# Substitutions in a minibinder against a Burkholderiaceae helix-turn-helix protein

The target was a helix-turn-helix domain-containing protein from Burkholderiaceae.

Target sequence: MVQEKPFAYVLRRLRETKGRWPDASAGSGVPVSTVRKIAQGQIANPRNDTVEALADYFHRLDEFTASNGRREEQVAA

Starting binder sequence: SKMEAYGAMHLGMANVLKKAEKGKFKEGERMFRNGFKSVVQRLNIKESEVKNLFSQILKKVPEKYKKKVAKFFKDLEKVYKELKAAAAQ

The predicted pose of the binder on its target:
Amino acid sequence: MVQEKPFAYVLRRLRETKGRWPDASAGSGVPVSTVRKIAQGQIANPRNDTVEALADYFHRLDEFTASNGRREEQVAA
Amino acid sequence: SKMEAYGAMHLGMANVLKKAEKGKFKEGERMFRNGFKSVVQRLNIKESEVKNLFSQILKKVPEKYKKKVAKFFKDLEKVYKELKAAAAQ
């Protein structure tokens, strides 16, 4: 099975987080105008460093949430 | 969710510090402030939760930048109060 390509991954995650693009901008270091344009399909070939920064942001965000989510579930039980 | 927003702010500070190493601390502050304002306006975050978040992030800030970041966070607490006051009117 072919793994999701980095740009496709970033597009999916940005579209899932509409309304939180300032968060992604702050967390990735990518200007919010660039984040918005990518999510809206206005940049067909974004720079590799831009795609990497956003992908890294989403991966690290998931790590943070999974780690803290497990603690919350254990405490709530 | 609040947890995702807190994660975004932790990661945001990492990028402020990266920009600071390149002499771009003010640019990093601007981007962090924009993300912070979005979080506060989008979610119902209590002042105590903001203070706790900033305390947790500050623990991870290298000593070299702690004073500068602490001062910046004090400015953001004022921004938080301004946003809440505006929402109450």

All structures and changes in binding described here came from computation, not from experiment.

## 1. K19F

Lys19, in the binder's first helix, only grazed target Gly29. The K19F variant ranked level with the parent, the best design so far, and was not kept. Phenylalanine made the same marginal contact, suggesting that this position contributed little.

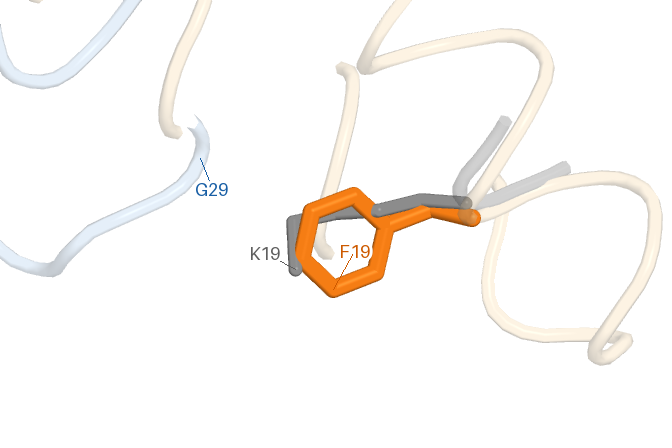
K19F beside target Gly29, with the old side chain in gray, the new one in orange and the target in blue. Each close-up shows one of several predicted models, with close polar atoms joined by dashes; a bond that most other predictions lack is treated as absent in the text.

## 2. G7N

G7N added a side chain in helix 1, where glycine lightly touched target Leu61 and Phe64. The substitution was expected to reduce affinity sharply. Asn7 lay against Phe64, but binder Met3 lost its contacts with target Phe64 and Thr65, and binder Tyr6 also lost Phe64. The added bulk probably kept the helix from seating closely.

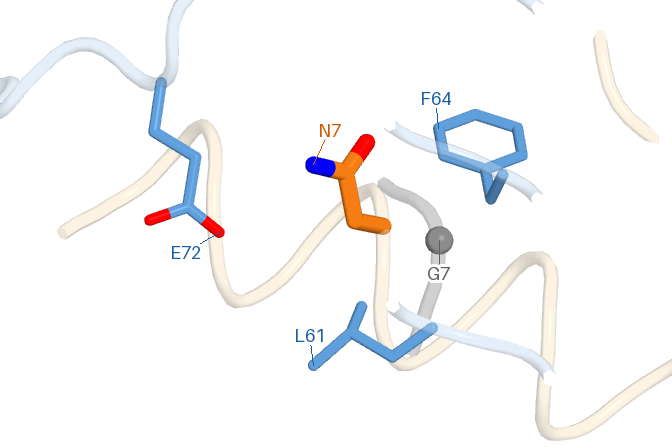
G7N with target Leu61, Phe64 and Glu72.

## 3. N15L

Asn15 in helix 1 hydrogen-bonded to the backbone of target Gly27 and rested against Ser28 and Gly29. With leucine there, the design ranked far worse. Leu15 retained only Ser28, and binder Tyr6 lost target Phe64. A nonpolar side chain may have been a poor match for the exposed backbone here.

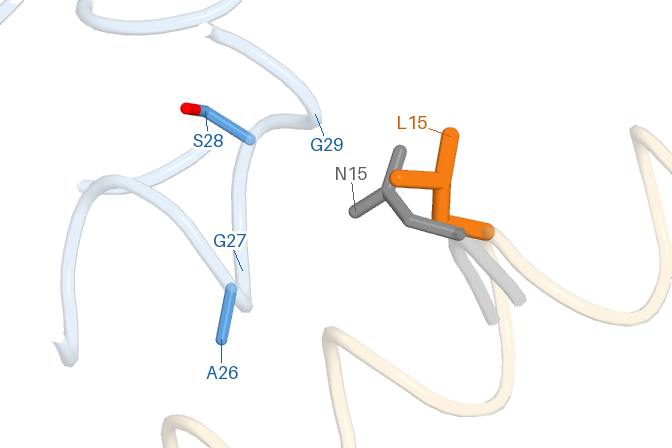
N15L with target Ala26, Gly27, Ser28 and Gly29.

## 4. G35K

G35K replaced a glycine in the binder's second helix that skimmed target Pro22, Asp23 and Ala26. This variant was greatly inferior by the score. It could not be placed reliably on the target, possibly because lysine was too long for the space.

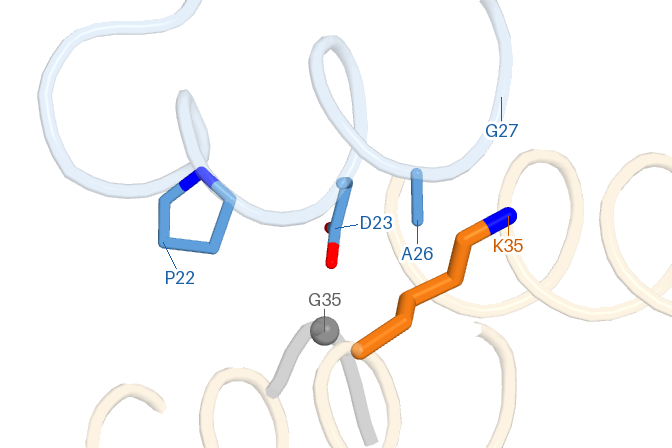
G35K with target Pro22, Asp23, Ala26 and Gly27.

## 5. E4A, Y6L and N34R

In the parent, Glu4 formed a salt bridge with target Arg20, Tyr6 leaned on target Phe64, and Asn34 in helix 2 grazed target Pro22. Together, E4A, Y6L and N34R ranked far worse, and no dependable binding mode emerged. Removing the Glu4 charge may have contributed, but the effects could not be separated.

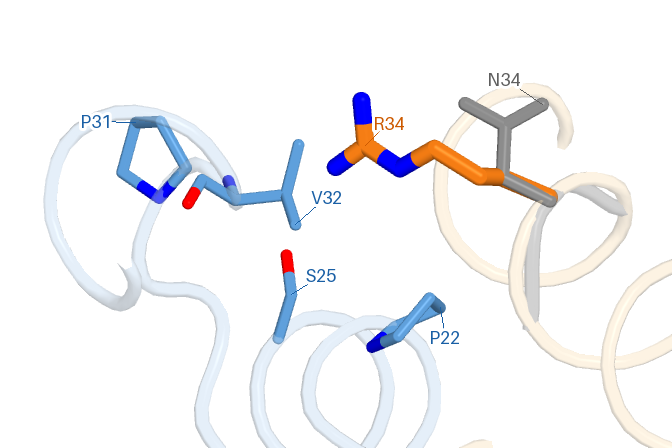
N34R, superimposed on the parent's pose, with target Pro22, Ser25, Pro31 and Val32.

## 6. M3L, E4R and Y6H

These helix 1 substitutions replaced Met3, which contacted target Phe64, Thr65, Asn68 and Glu72, along with Glu4 and Tyr6, the partners of target Arg20 and Phe64. The combination was expected to reduce affinity greatly. Its position on the target was uncertain. Repulsion between binder Arg4 and target Arg20 was plausible, although E4R was not tested alone.

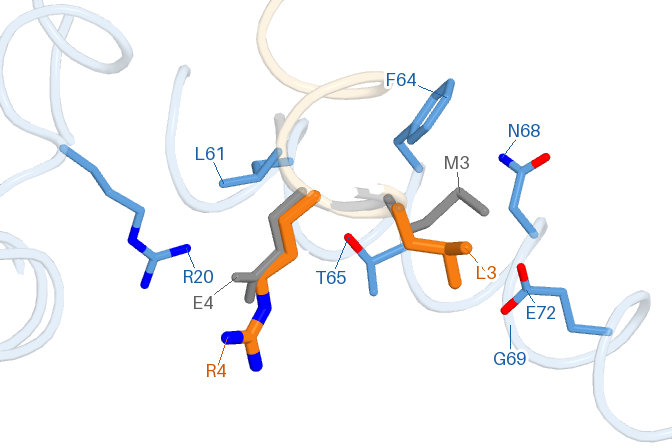
E4R and M3L, superimposed on the parent's pose, with target residues including Arg20, Phe64 and Thr65.

## 7. S1Y

Ser1, at the binder's N terminus, made glancing contact with target Arg20. S1Y ranked worse than the parent. Tyr1 found no lasting partner, and binder Asn15 lost its contacts with target Gly27 and Ser28. The local contacts offered no clear explanation.

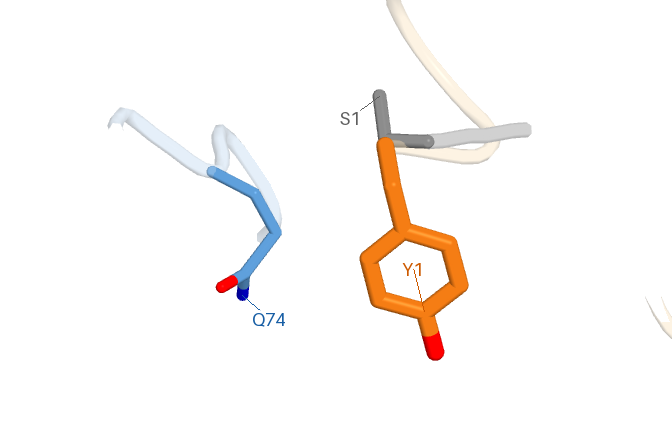
S1Y with target Gln74.

## 8. L11Y

Leu11 in helix 1 nestled against target Tyr57, Arg60 and Leu61. Tyrosine at this position was inferior by the score. It hydrogen-bonded to the Arg60 backbone and contacted Arg60, Leu61 and Phe64, but no longer Tyr57. The new bond apparently did not make up for the fit of the smaller, aliphatic leucine.

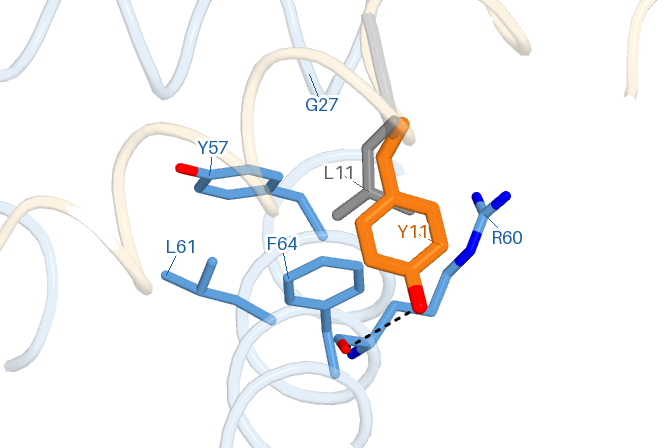
L11Y with target Gly27, Tyr57, Arg60, Leu61 and Phe64.

## 9. V39H

Val39 in helix 2 just reached target Asp23. V39H was expected to reduce affinity. His39 pressed against Asp23 and hydrogen-bonded to it, while binder Asn15 and Met31 gained contacts with target Ala26. However, binder Ala8 lost target Tyr57, and Asn15 lost target Gly27 and Ser28. Accommodating the ring may have shifted the binder unfavorably.

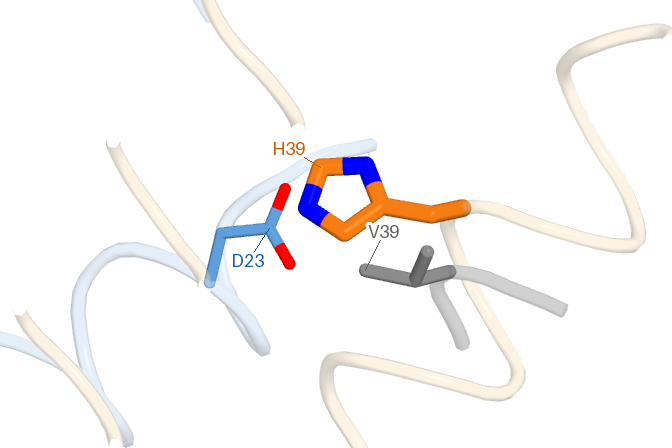
V39H with target Asp23.

## 10. N44D

Asn44 lay in a binder loop with no persistent target contact. N44D ranked better and became the new parent. Asp44 also had no regular partner, so the contacts did not explain the gain. Binder Asn15 lost its hydrogen bond to target Gly27 and its contact with Ser28, suggesting that neither was essential.

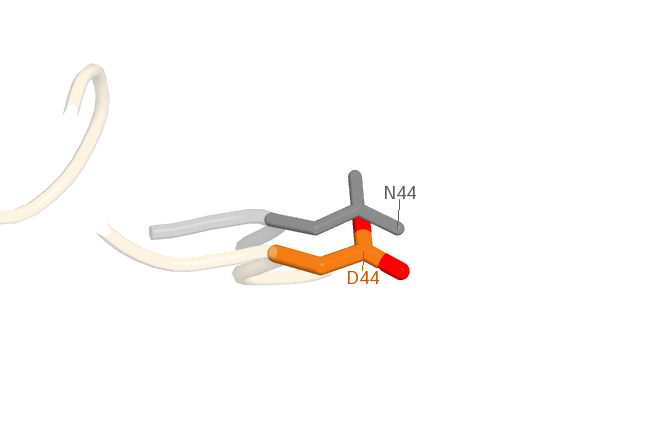
N44D, with no target residue near enough to show.

## 11. A8D

Ala8 in helix 1 sat against target Asp23 and Tyr57. Replacing it with aspartate gave a variant that ranked far worse. Asp8 kept both contacts and hydrogen-bonded to Tyr57, but brought its negative charge close to Asp23. That repulsion probably outweighed the added bond.

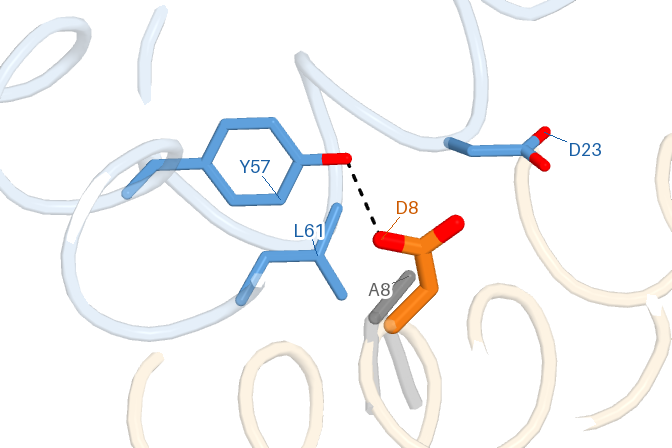
A8D with target Asp23, Tyr57 and Leu61.

## 12. M3W

In this parent, Met3 lay along target Phe64, Thr65 and Asn68. By the score, M3W was inferior. Trp3 gave up these contacts and rested on target Glu72 instead. The large, rigid indole seemed less able than flexible methionine to follow this surface.

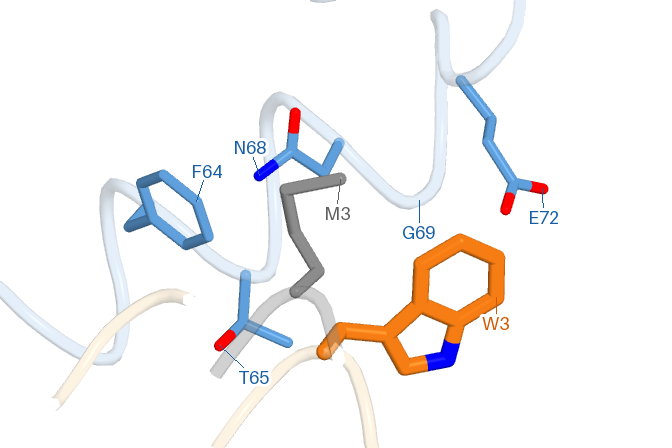
M3W with target Phe64, Thr65, Asn68, Gly69 and Glu72.

## 13. E4D

E4D shortened binder Glu4, which paired with target Arg20 and touched Thr65. The variant ranked worse. Asp4 preserved the salt bridge and hydrogen-bonded to Thr65, so charge alone appeared insufficient. Glutamate's longer reach may have allowed better geometry.

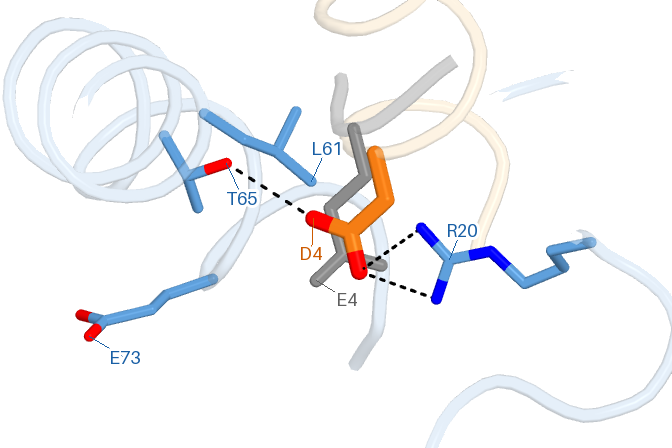
E4D with target Arg20, Leu61, Thr65 and Glu73.

## 14. A14E

Ala14 in helix 1 had no consistent contact with the target. A14E was expected to enhance affinity and was carried forward alongside N44D. Glu14 formed a salt bridge with target Arg60. The gain likely came from reaching a complementary charge beside the patch already held by binder Leu11.

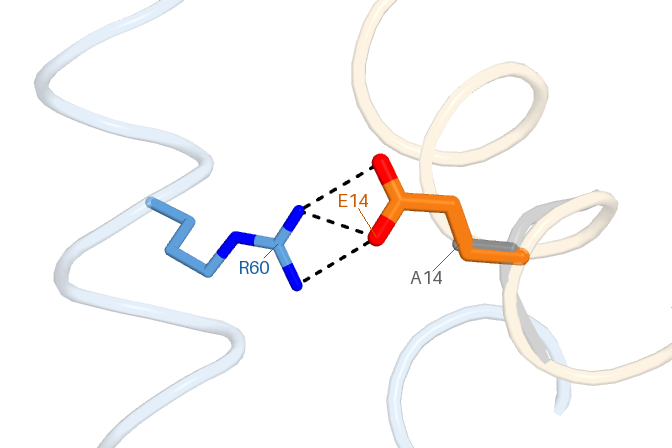
A14E with target Arg60.

## 15. E4D, L11N and V39A

This variant altered binder Glu4, paired with target Arg20; binder Leu11, seated on target Tyr57, Arg60 and Leu61; and binder Val39, grazing target Asp23. It ranked far worse and yielded no reliable complex. E4D had already been unfavorable alone, and a polar residue at position 11 may have cost hydrophobic packing, but the individual shares were unknown.

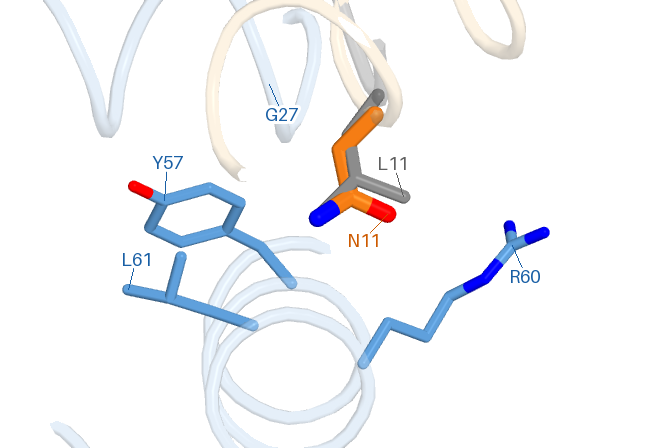
L11N with target Gly27, Tyr57, Arg60 and Leu61.

## 16. H10F

His10 in helix 1 lay against target Phe64. H10F left predicted affinity essentially unchanged, and the parent was retained. Phe10 contacted the same residue, so a more hydrophobic ring apparently added little.

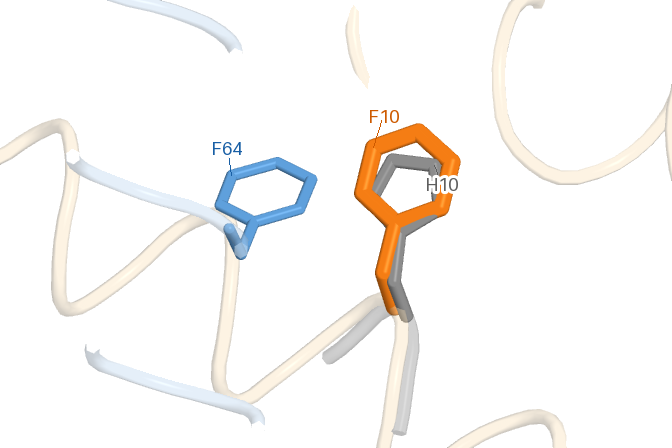
H10F with target Phe64.

## 17. Y6H, G35A and V39I

The parent made only light contacts at these positions: Tyr6 with target Phe64, Gly35 with target Pro22, Asp23 and Ala26, and Val39 with target Asp23. The combination of Y6H, G35A and V39I was superior by the score and became the parent. His6 now packed against Phe64, Ala35 against Pro22 and Ile39 against Asp23. Small nonpolar additions in helix 2 may have filled space that did not suit lysine at 35 or histidine at 39, although no single substitution could be credited.

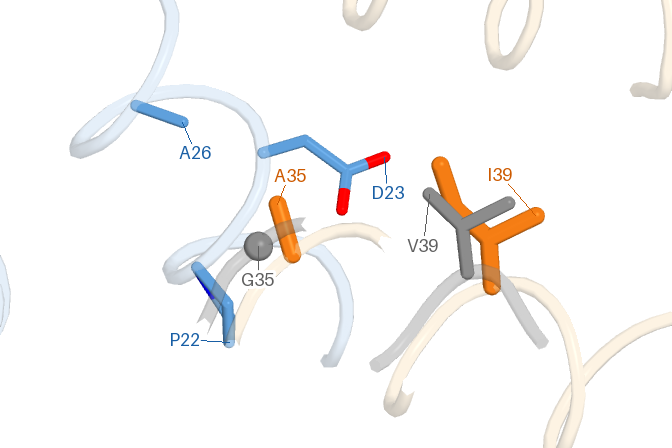
G35A and V39I with target Pro22, Asp23 and Ala26.

## 18. H10N

H10N removed the ring of binder His10, which still contacted target Phe64. The variant ranked about equal to the parent and was not adopted. Asn10 maintained that contact, and binder Met31 gained one with target Ala26. An aromatic ring thus seemed unnecessary at position 10.

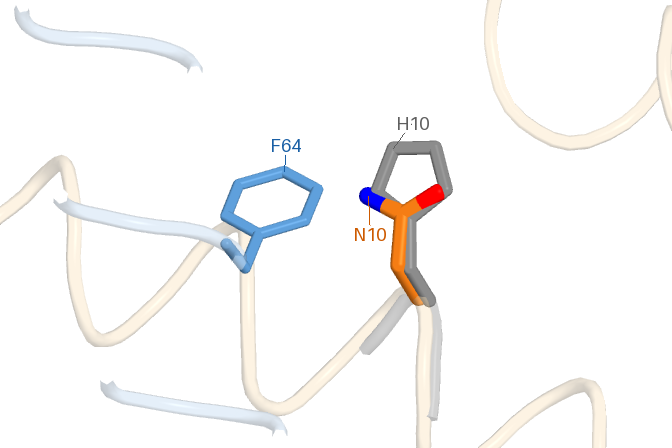
H10N with target Phe64.

## Final design and target preferences

The best design carried Y6H, A14E, G35A, V39I and N44D. It ranked far better than the starting binder, and its interface was predicted with confidence.

Final binder sequence: SKMEAHGAMHLGMENVLKKAEKGKFKEGERMFRNAFKSIVQRLDIKESEVKNLFSQILKKVPEKYKKKVAKFFKDLEKVYKELKAAAAQ

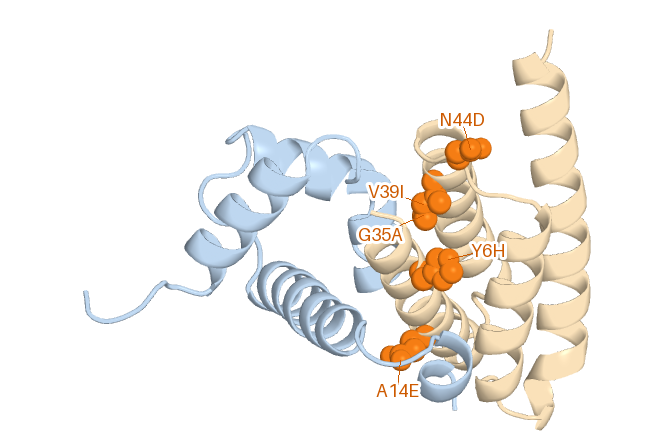
The final complex, with the target in pale blue, the binder in pale orange and the substituted side chains as orange spheres.

In binder helix 1, the predictions favored flexible Met3 along target Phe64, Thr65, Asn68 and Glu72, and aliphatic Leu11 on target Tyr57, Arg60 and Leu61. Between them, small, uncharged Gly7 and Ala8 appeared to allow a close approach. Glutamates were preferred at binder positions 4 and 14, pairing with target Arg20 and Arg60. Binder His6 and His10 both met target Phe64, though position 10 accepted phenylalanine or asparagine about equally well.

In helix 2, the favored design placed modest nonpolar side chains, Ala35 and Ile39, on target Pro22 and Asp23, a benefit seen only together with His6. Binder Met31 contacted target Gly29 and Val30, binder Ser38 touched target Pro22, and binder Arg42 lay against target Arg20 while forming a salt bridge with Asp23. Met31, Ser38 and Arg42 were never varied.

The predictions argued against large rings at binder positions 1, 3 and 11, added bulk at 7, a shorter acid at 4, a negative charge at 8, leucine at 15, lysine at 35 and histidine at 39. Overall, they favored close fit and complementary charge over new hydrogen bonds that came with displaced packing or neighboring like charges.